An exposed β-strand running into a polar, charged loop is an awkward surface to bind. Water already satisfies its hydrogen-bonding groups, so a partner must replace whatever it displaces. That was the problem for a 64-residue minibinder aimed at an N-acetyltransferase domain-containing protein from Veillonella.

Target sequence: MDTVVKENHLRNPERDATAYVEALKREADGHLLLSLGSRGAVYSHLLEQNTKGKIRAWYDATGKLVGVLMFDVGKLWWTDKTVVMEETVFCIDKTYSGIQREAIRELERIARGYEAELIISGNVLSTGRTAKLVMNGYKKAGFEPICTDMVKVLAYE

Starting binder: KEFILEFRVIRKDLKGKEVEYINTITVTTSDEDLTPDTVAEQVKKEYKESDPNAELYLLLAEEL

Modelled complex:
Amino acid sequence: MDTVVKENHLRNPERDATAYVEALKREADGHLLLSLGSRGAVYSHLLEQNTKGKIRAWYDATGKLVGVLMFDVGKLWWTDKTVVMEETVFCIDKTYSGIQREAIRELERIARGYEAELIISGNVLSTGRTAKLVMNGYKKAGFEPICTDMVKVLAYE
Amino acid sequence: KEFILEFRVIRKDLKGKEVEYINTITVTTSDEDLTPDTVAEQVKKEYKESDPNAELYLLLAEEL
Repeated sequence: MDTVVKENHLRNPERDATAYVEALKREADGHLLLSLGSRGAVYSHLLEQNTKGKIRAWYDATGKLVGVLMFDVGKLWWTDKTVVMEETVFCIDKTYSGIQREAIRELERIARGYEAELIISGNVLSTGRTAKLVMNGYKKAGFEPICTDMVKVLAYE
Repeated sequence: KEFILEFRVIRKDLKGKEVEYINTITVTTSDEDLTPDTVAEQVKKEYKESDPNAELYLLLAEEL
């Protein structure tokens, strides 16, 4: 790809949030956590993060949205030190490579701007072989795995 | 080449309320003929095609 544009806000928030939700829906089949998701909740959160400037969007040369990073900046409950927290990196166009690498670089820039002590990232959107590739990408960038998230689906009758 | 742009953007949200923010835009391209000014005009044009009612004011255009 010869041209990519990174923006700190969505160009057309409503259109772009719709495209994100539609792409995410296609990946939710068979995913335990995503199958519990709400299209409305995802849409509203994207718009909220966009208003806060806690989003980064990548567009190709034709203006197509190809990837989104959502993040937050705050403190963990046991420290007053600033932490950058990745909420998600979503590669909307799977034929466009390098979004994870660019998102990690952007997280580092964000962290330097906030004088953050660490970056916390995770991998909720990928499974199987893709999850392994994503984890290797974080490791190559200097991230260390420090915990495992565990999920129990509750059955109420 | 890499360029950094800053635009002040004025647009209306879903409720019709006017919102204003600074959008930082980074352009990575292999086109060696582009300059900061030509990149800024191209981005502004694409924005206006996406949202004709958005007002964009260029604050910064630099090659990195």

All structures and binding changes here came from computation, and none was observed experimentally. Each step was made on, and compared with, the best design so far, called the reference. The first reference was the starting binder, which could not be placed on the target with confidence.

## Step 1: Thr28

Changing Thr28 to Ser, in the binder's second strand, left the ranking about the same. The substitution removed a methyl group and kept the hydroxyl, and the binder's position remained uncertain.

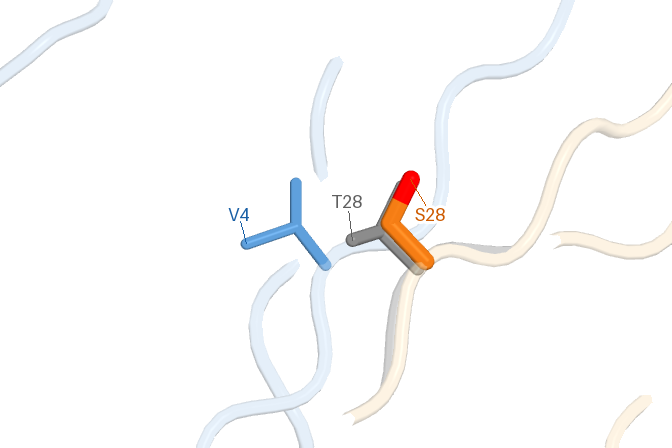
Binder Thr28 to Ser near target Val4, with the old side chain gray, the new one orange and the target's residues blue. Throughout, dashed lines are the polar contacts of just the one model drawn; the text goes by what most predictions agree on, which may be fewer bonds.

## Step 2: Ile22

Ile22 to Leu, on the same strand, ranked about level with the reference. Exchanging these hydrophobic isomers produced no reliable placement.

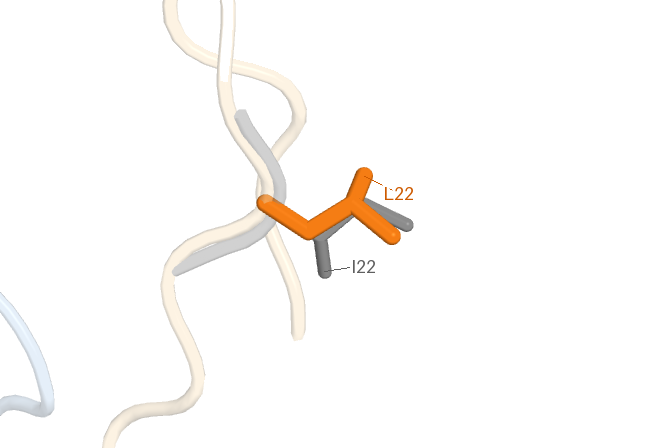
Binder Ile22 to Leu, with no target residue close enough to draw.

## Step 3: Arg11

With Arg11 to Ile, in the first strand, the binder ranked worse. A long, positive side chain became a branched hydrocarbon, but neither design had dependable contacts to explain the decline.

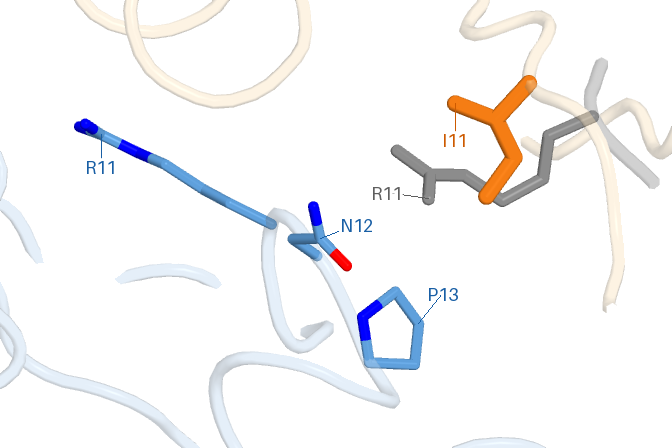
Binder Arg11 to Ile beside target Arg11, Asn12 and Pro13.

## Step 4: Ser50

Ser50 to Asp made little difference to the ranking. It put a negative charge on the binder's helix without settling how the proteins met.

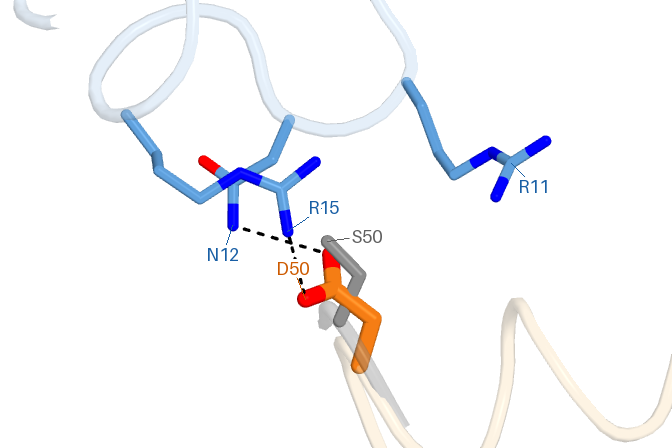
Binder Ser50 to Asp beside target Arg11, Asn12 and Arg15.

## Step 5: Arg11 and Leu14

Together, Arg11 to Glu and Leu14 to Glu were expected to reduce affinity. One reversed a charge on the first strand and the other made the following loop more acidic. No trustworthy complex emerged, and their effects could not be separated at this point.

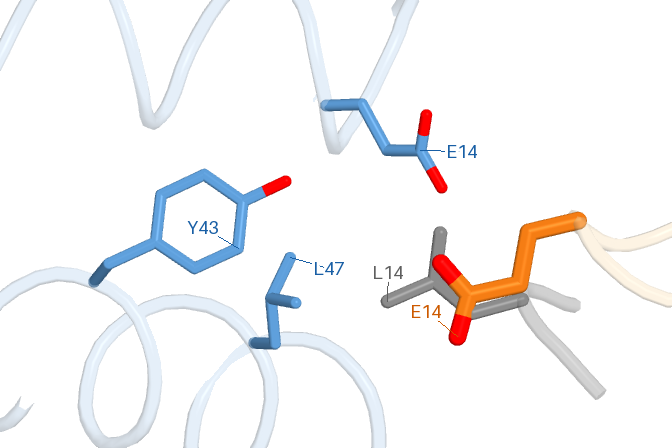
Binder Leu14 to Glu beside target Glu14, Tyr43 and Leu47.

## Step 6: Val27

Val27 to Thr ranked worse. A hydroxyl replaced a methyl in a second-strand side chain of similar shape. Losing hydrophobic character may have mattered, although the binder's placement was too uncertain to tell.

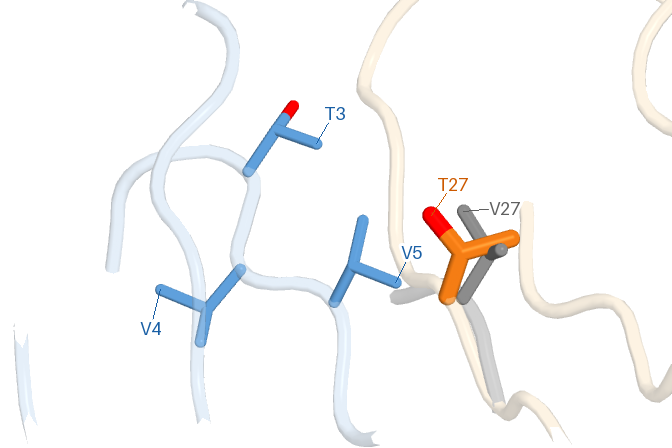
Binder Val27 to Thr beside target Thr3, Val4 and Val5.

## Step 7: Leu14

Leu14 to Glu, on its own, ranked far better and became the reference. The binder now had a confident position, with its second strand paired along the target's N-terminal strand. The new glutamate lay against target Tyr43 and formed a hydrogen bond with it, which leucine's side chain cannot do. It also touched target Glu14, despite their like charges.

Binder Arg11 formed a salt bridge with that same target glutamate, perhaps offsetting the repulsion. Step 5 differed from this design only in having Glu at position 11, so that substitution had erased the benefit, plausibly by crowding three acids together.

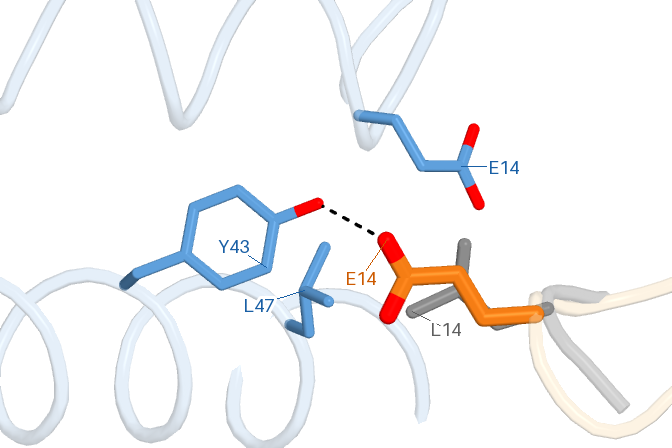
Binder Leu14 to Glu, with target Glu14, Tyr43 and Leu47 drawn.

## Step 8: Thr28 and Asp51

Combining Thr28 to Lys with Asp51 to Tyr was expected to reduce affinity sharply. In the reference, binder Thr28 shared a backbone hydrogen bond with target Val4, and Asp51, in a loop, rested against target Asn12. With both enlarged, the binder could no longer be placed reliably. Either substitution might have been responsible.

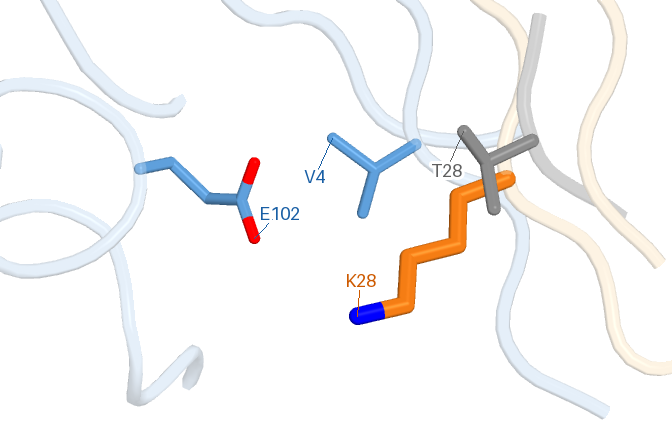
Binder Thr28 to Lys near target Val4 and Glu102.

## Step 9: Arg11 and Ser50

The design carrying Arg11 to Pro and Ser50 to Ala ranked far worse, and its docking became uncertain. Binder Arg11 had lain against target Pro13 while making its salt bridge. Proline lacks that charge and also disrupts strands. Binder Ser50 had touched target Arg11 and hydrogen-bonded to Arg15 and, through its backbone, to Asn12. Alanine lacked the hydroxyl, so either change could have cost polar interactions.

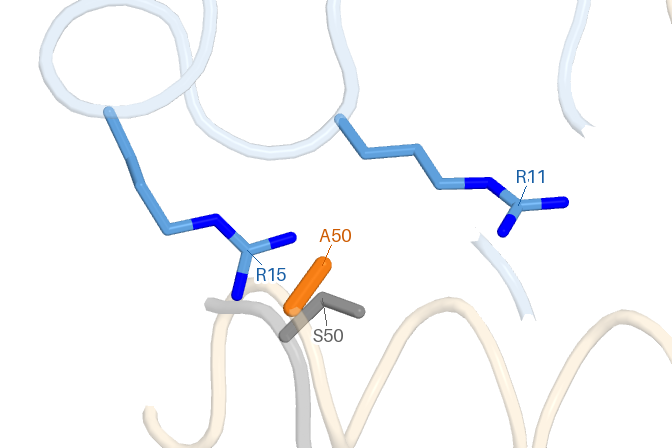
Binder Ser50 to Ala beside target Arg11 and Arg15.

## Step 10: Glu14, Ile22, Ile25 and Thr26

Glu14 to Pro, Ile22 to Arg, Ile25 to Phe and Thr26 to Asp together ranked far worse. No reliable complex remained. Proline could not reproduce Glu14's hydrogen bond to target Tyr43. On the pairing strand, Ile22 had grazed target His9, Ile25 had met Glu7, and Thr26 had paired with Lys6. Aspartate favors strands much less than threonine does, but no single cause could be identified.

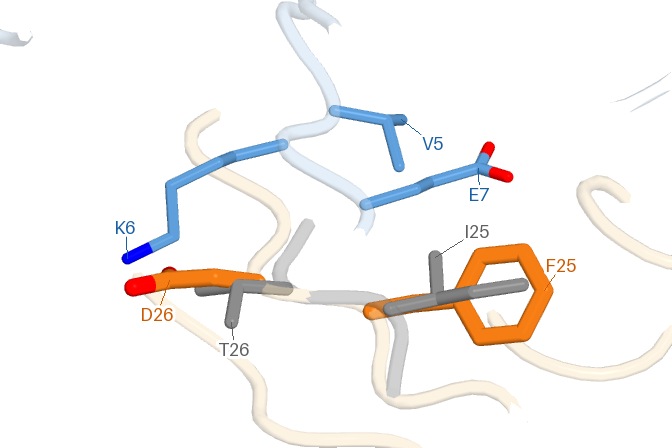
Binder Thr26 to Asp and Ile25 to Phe beside target Val5, Lys6 and Glu7.

## Step 11: Arg11, Asp13, Tyr21 and Asp51

A large reduction in affinity was expected from Arg11 to Lys, Asp13 to Gln, Tyr21 to Leu and Asp51 to Glu. Binder Arg11 and Asp13 had contacted target Glu14, the latter only faintly, while Tyr21 had leaned on target His9 and Asp51 on Asn12. Although positions 11 and 51 kept their charges, confidence in the complex vanished. Side-chain shape and reach may have mattered, as may the lost aromatic ring.

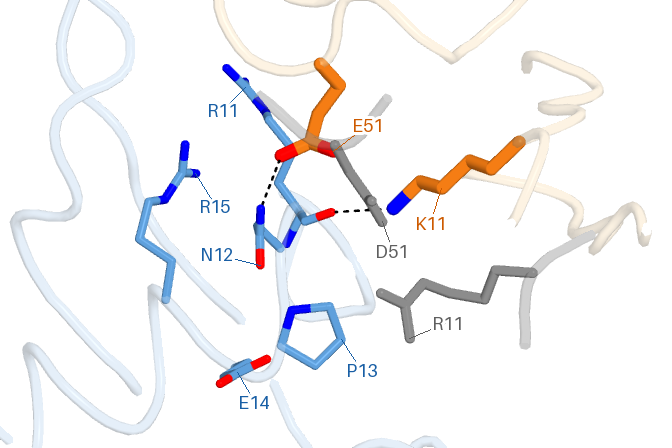
Binder Asp51 to Glu and Arg11 to Lys beside the target's stretch from Arg11 to Arg15.

## Step 12: Thr26 and Asp51

Thr26 to Gln with Asp51 to Thr ranked worse. Binder Gln26 kept the backbone pairing and side-chain contact with target Lys6 and added a hydrogen bond to it. Thr51 touched target Arg11, whereas Asp51 had touched Asn12.

Elsewhere, the backbones of binder Glu14 and Thr24 gained hydrogen bonds to target Glu14 and Asn8, respectively, but close packing against Tyr43 and Asn8 was lost. Extra hydrogen bonds did not guarantee a better design, perhaps because the fit had loosened.

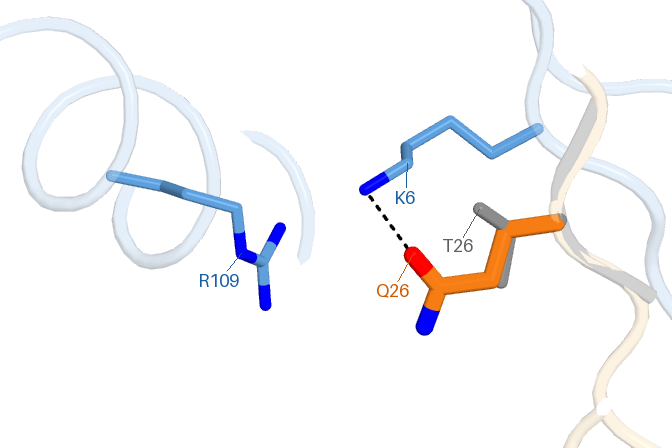
Binder Thr26 to Gln near target Lys6 and Arg109.

## Step 13: Arg11, Ile22, Val27 and Glu46

The combination of Arg11 to Gln, Ile22 to Thr, Val27 to Met and Glu46 to Tyr ranked far worse and left the binding position unresolved. Neutral glutamine could not form the salt bridge, and methionine replaced the compact valine that had sat against target Val5. Ile22 and Glu46 had only brushed target His9 and Arg11, respectively. The first two changes seemed the likelier causes, though neither was isolated.

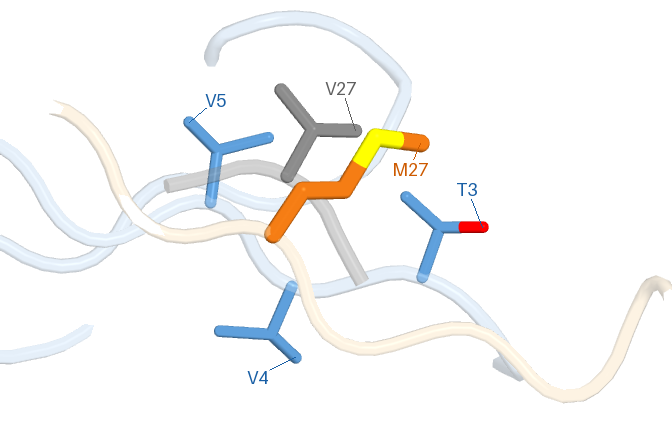
Binder Val27 to Met beside target Thr3, Val4 and Val5.

## Step 14: Glu46 and Tyr47

Glu46 to Leu and Tyr47 to His, both on the helix, were expected to enhance affinity greatly, and both were carried forward. Where Glu46 had scarcely reached target Arg11, leucine settled against the target loop at Thr62 and Gly63. His47 preserved tyrosine's contact with target Arg11 and added a hydrogen bond to that residue's backbone.

Binder Glu14 also gained a backbone hydrogen bond to target Glu14, while binder Asn23, Thr26 and Ser50 lost packing against target His9, Lys6 and Arg11. The new nonpolar contact and the smaller, hydrogen-bonding ring probably outweighed those losses, though their shares were unknown.

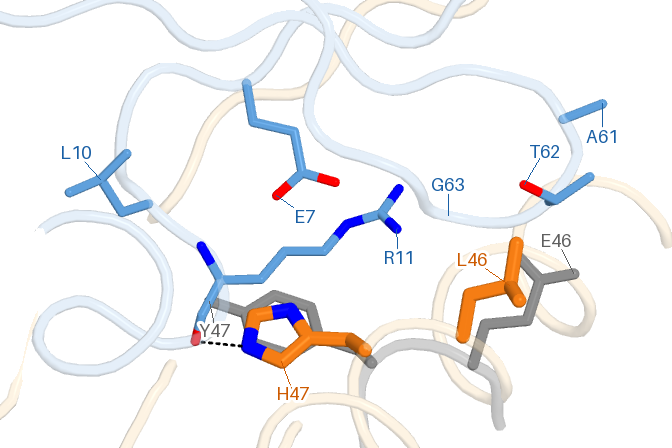
Binder Tyr47 to His and Glu46 to Leu among target Glu7, Leu10, Arg11, Ala61, Thr62 and Gly63.

## Step 15: Ile4, Leu34, Glu41 and Ser50

With Ile4 to Leu, Leu34 to Ala, Glu41 to Ala and Ser50 to Ala, the design ranked better and became the reference. The first three positions had no lasting target contact before or after, and Ala50 retained the backbone hydrogen bond to target Asn12. The contacts did not explain the gain, though alanine may have stabilized the helix. Its acceptance at position 50 suggested that Arg11 to Pro had been the main problem in step 9.

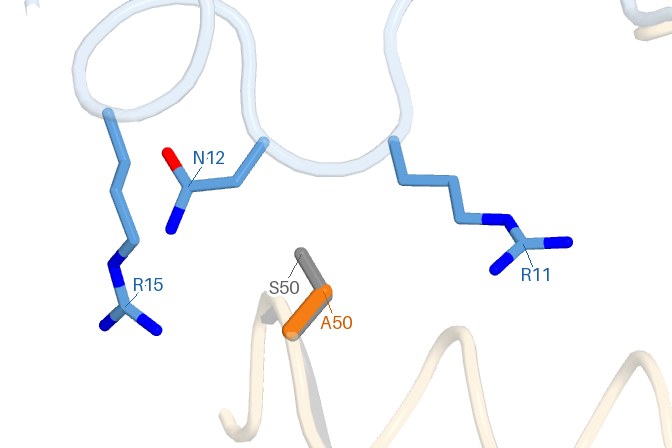
Binder Ser50 to Ala, with target Arg11, Asn12 and Arg15 drawn.

## Step 16: Asp13, Glu14, Asn23 and Ala50

Asp13 to Arg, Glu14 to Asp, Asn23 to Asp and Ala50 to Ile ranked far worse as a set. The binder again lacked a dependable placement. Asn23 had hydrogen-bonded to target Glu7 and the backbones of Asn8 and His9, and aspartate would remove its side-chain donor and bring like charge toward Glu7. Asp14 might have fallen short of target Tyr43, and Ile50 added bulk near Asn12. Asp13 had made only marginal contact with target Glu14. These possible causes could not be separated.

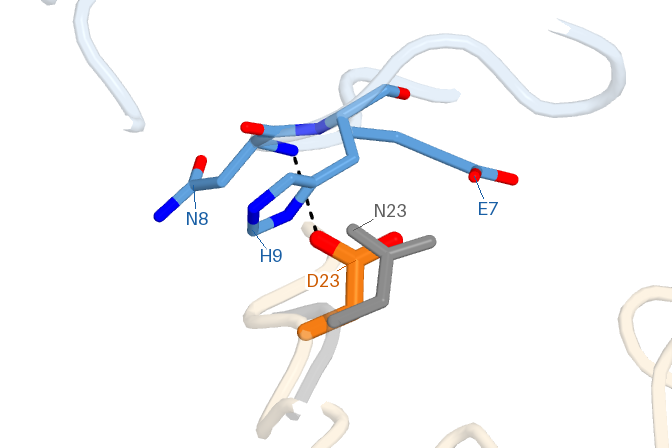
Binder Asn23 to Asp beside target Glu7, Asn8 and His9.

## Step 17: Lys15

Lys15 to Gly left the ranking essentially unchanged, so the reference stayed. Neither residue at this loop position held a steady target contact. The like charges of binder Glu14 and target Glu14 were no longer close, but this brought no evident benefit.

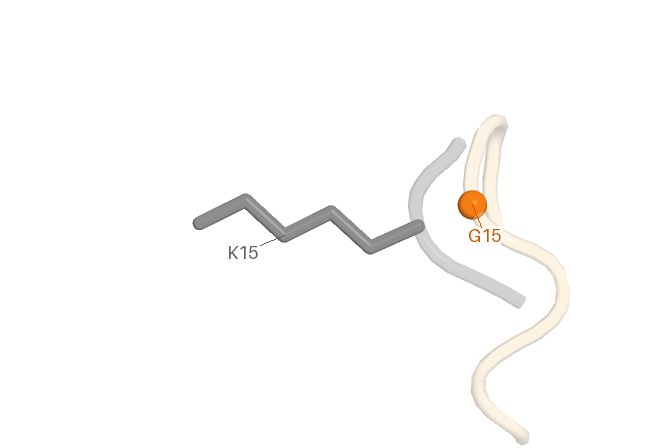
Binder Lys15 to Gly, with no target residue near enough to show.

## What this target wants

The best design came from step 15 and ranked far better than the start, with a confidently predicted interface. It carried Leu4, Glu14, Ala34, Ala41, Leu46, His47 and Ala50.

Final binder: KEFLLEFRVIRKDEKGKEVEYINTITVTTSDEDATPDTVAAQVKKLHKEADPNAELYLLLAEEL

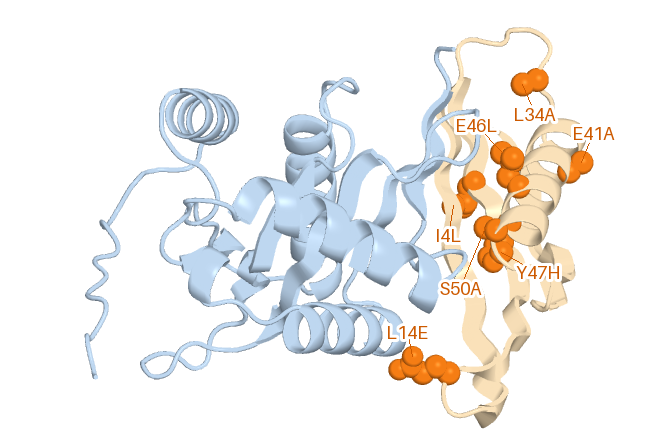
The final complex, with the target pale blue, the binder pale orange and side chains that differ from the start as orange spheres.

The predictions favored a strand pairing, in which the backbones of binder Thr24, Thr26, Thr28 and Ser30 bonded to target Asn8, Lys6, Val4 and Asp2. Mostly β-branched side chains suited this stretch, including Ile25 against target Glu7, Val27 against Val5 and Thr29 against Thr3. Near the target's loop, binder Asn23 supplied hydrogen bonds and Tyr21 an aromatic contact with His9.

The clearest preference was for glutamate at binder position 14, reaching target Tyr43, supported by arginine at 11, pairing with target Glu14. On the helix, the predictions favored nonpolar Leu46 against target Thr62 together with His47 bonding to the backbone of target Arg11. Small Ala50 and acidic Asp51 sat beside target Asn12.

The predictions argued against replacing binder Arg11, since every design that did so ranked worse, and against a polar threonine at 27. Shortening or removing Glu14's side chain, replacing Asp51, and putting long or acidic residues in the pairing strand also looked unfavorable, though that evidence came only from combined substitutions.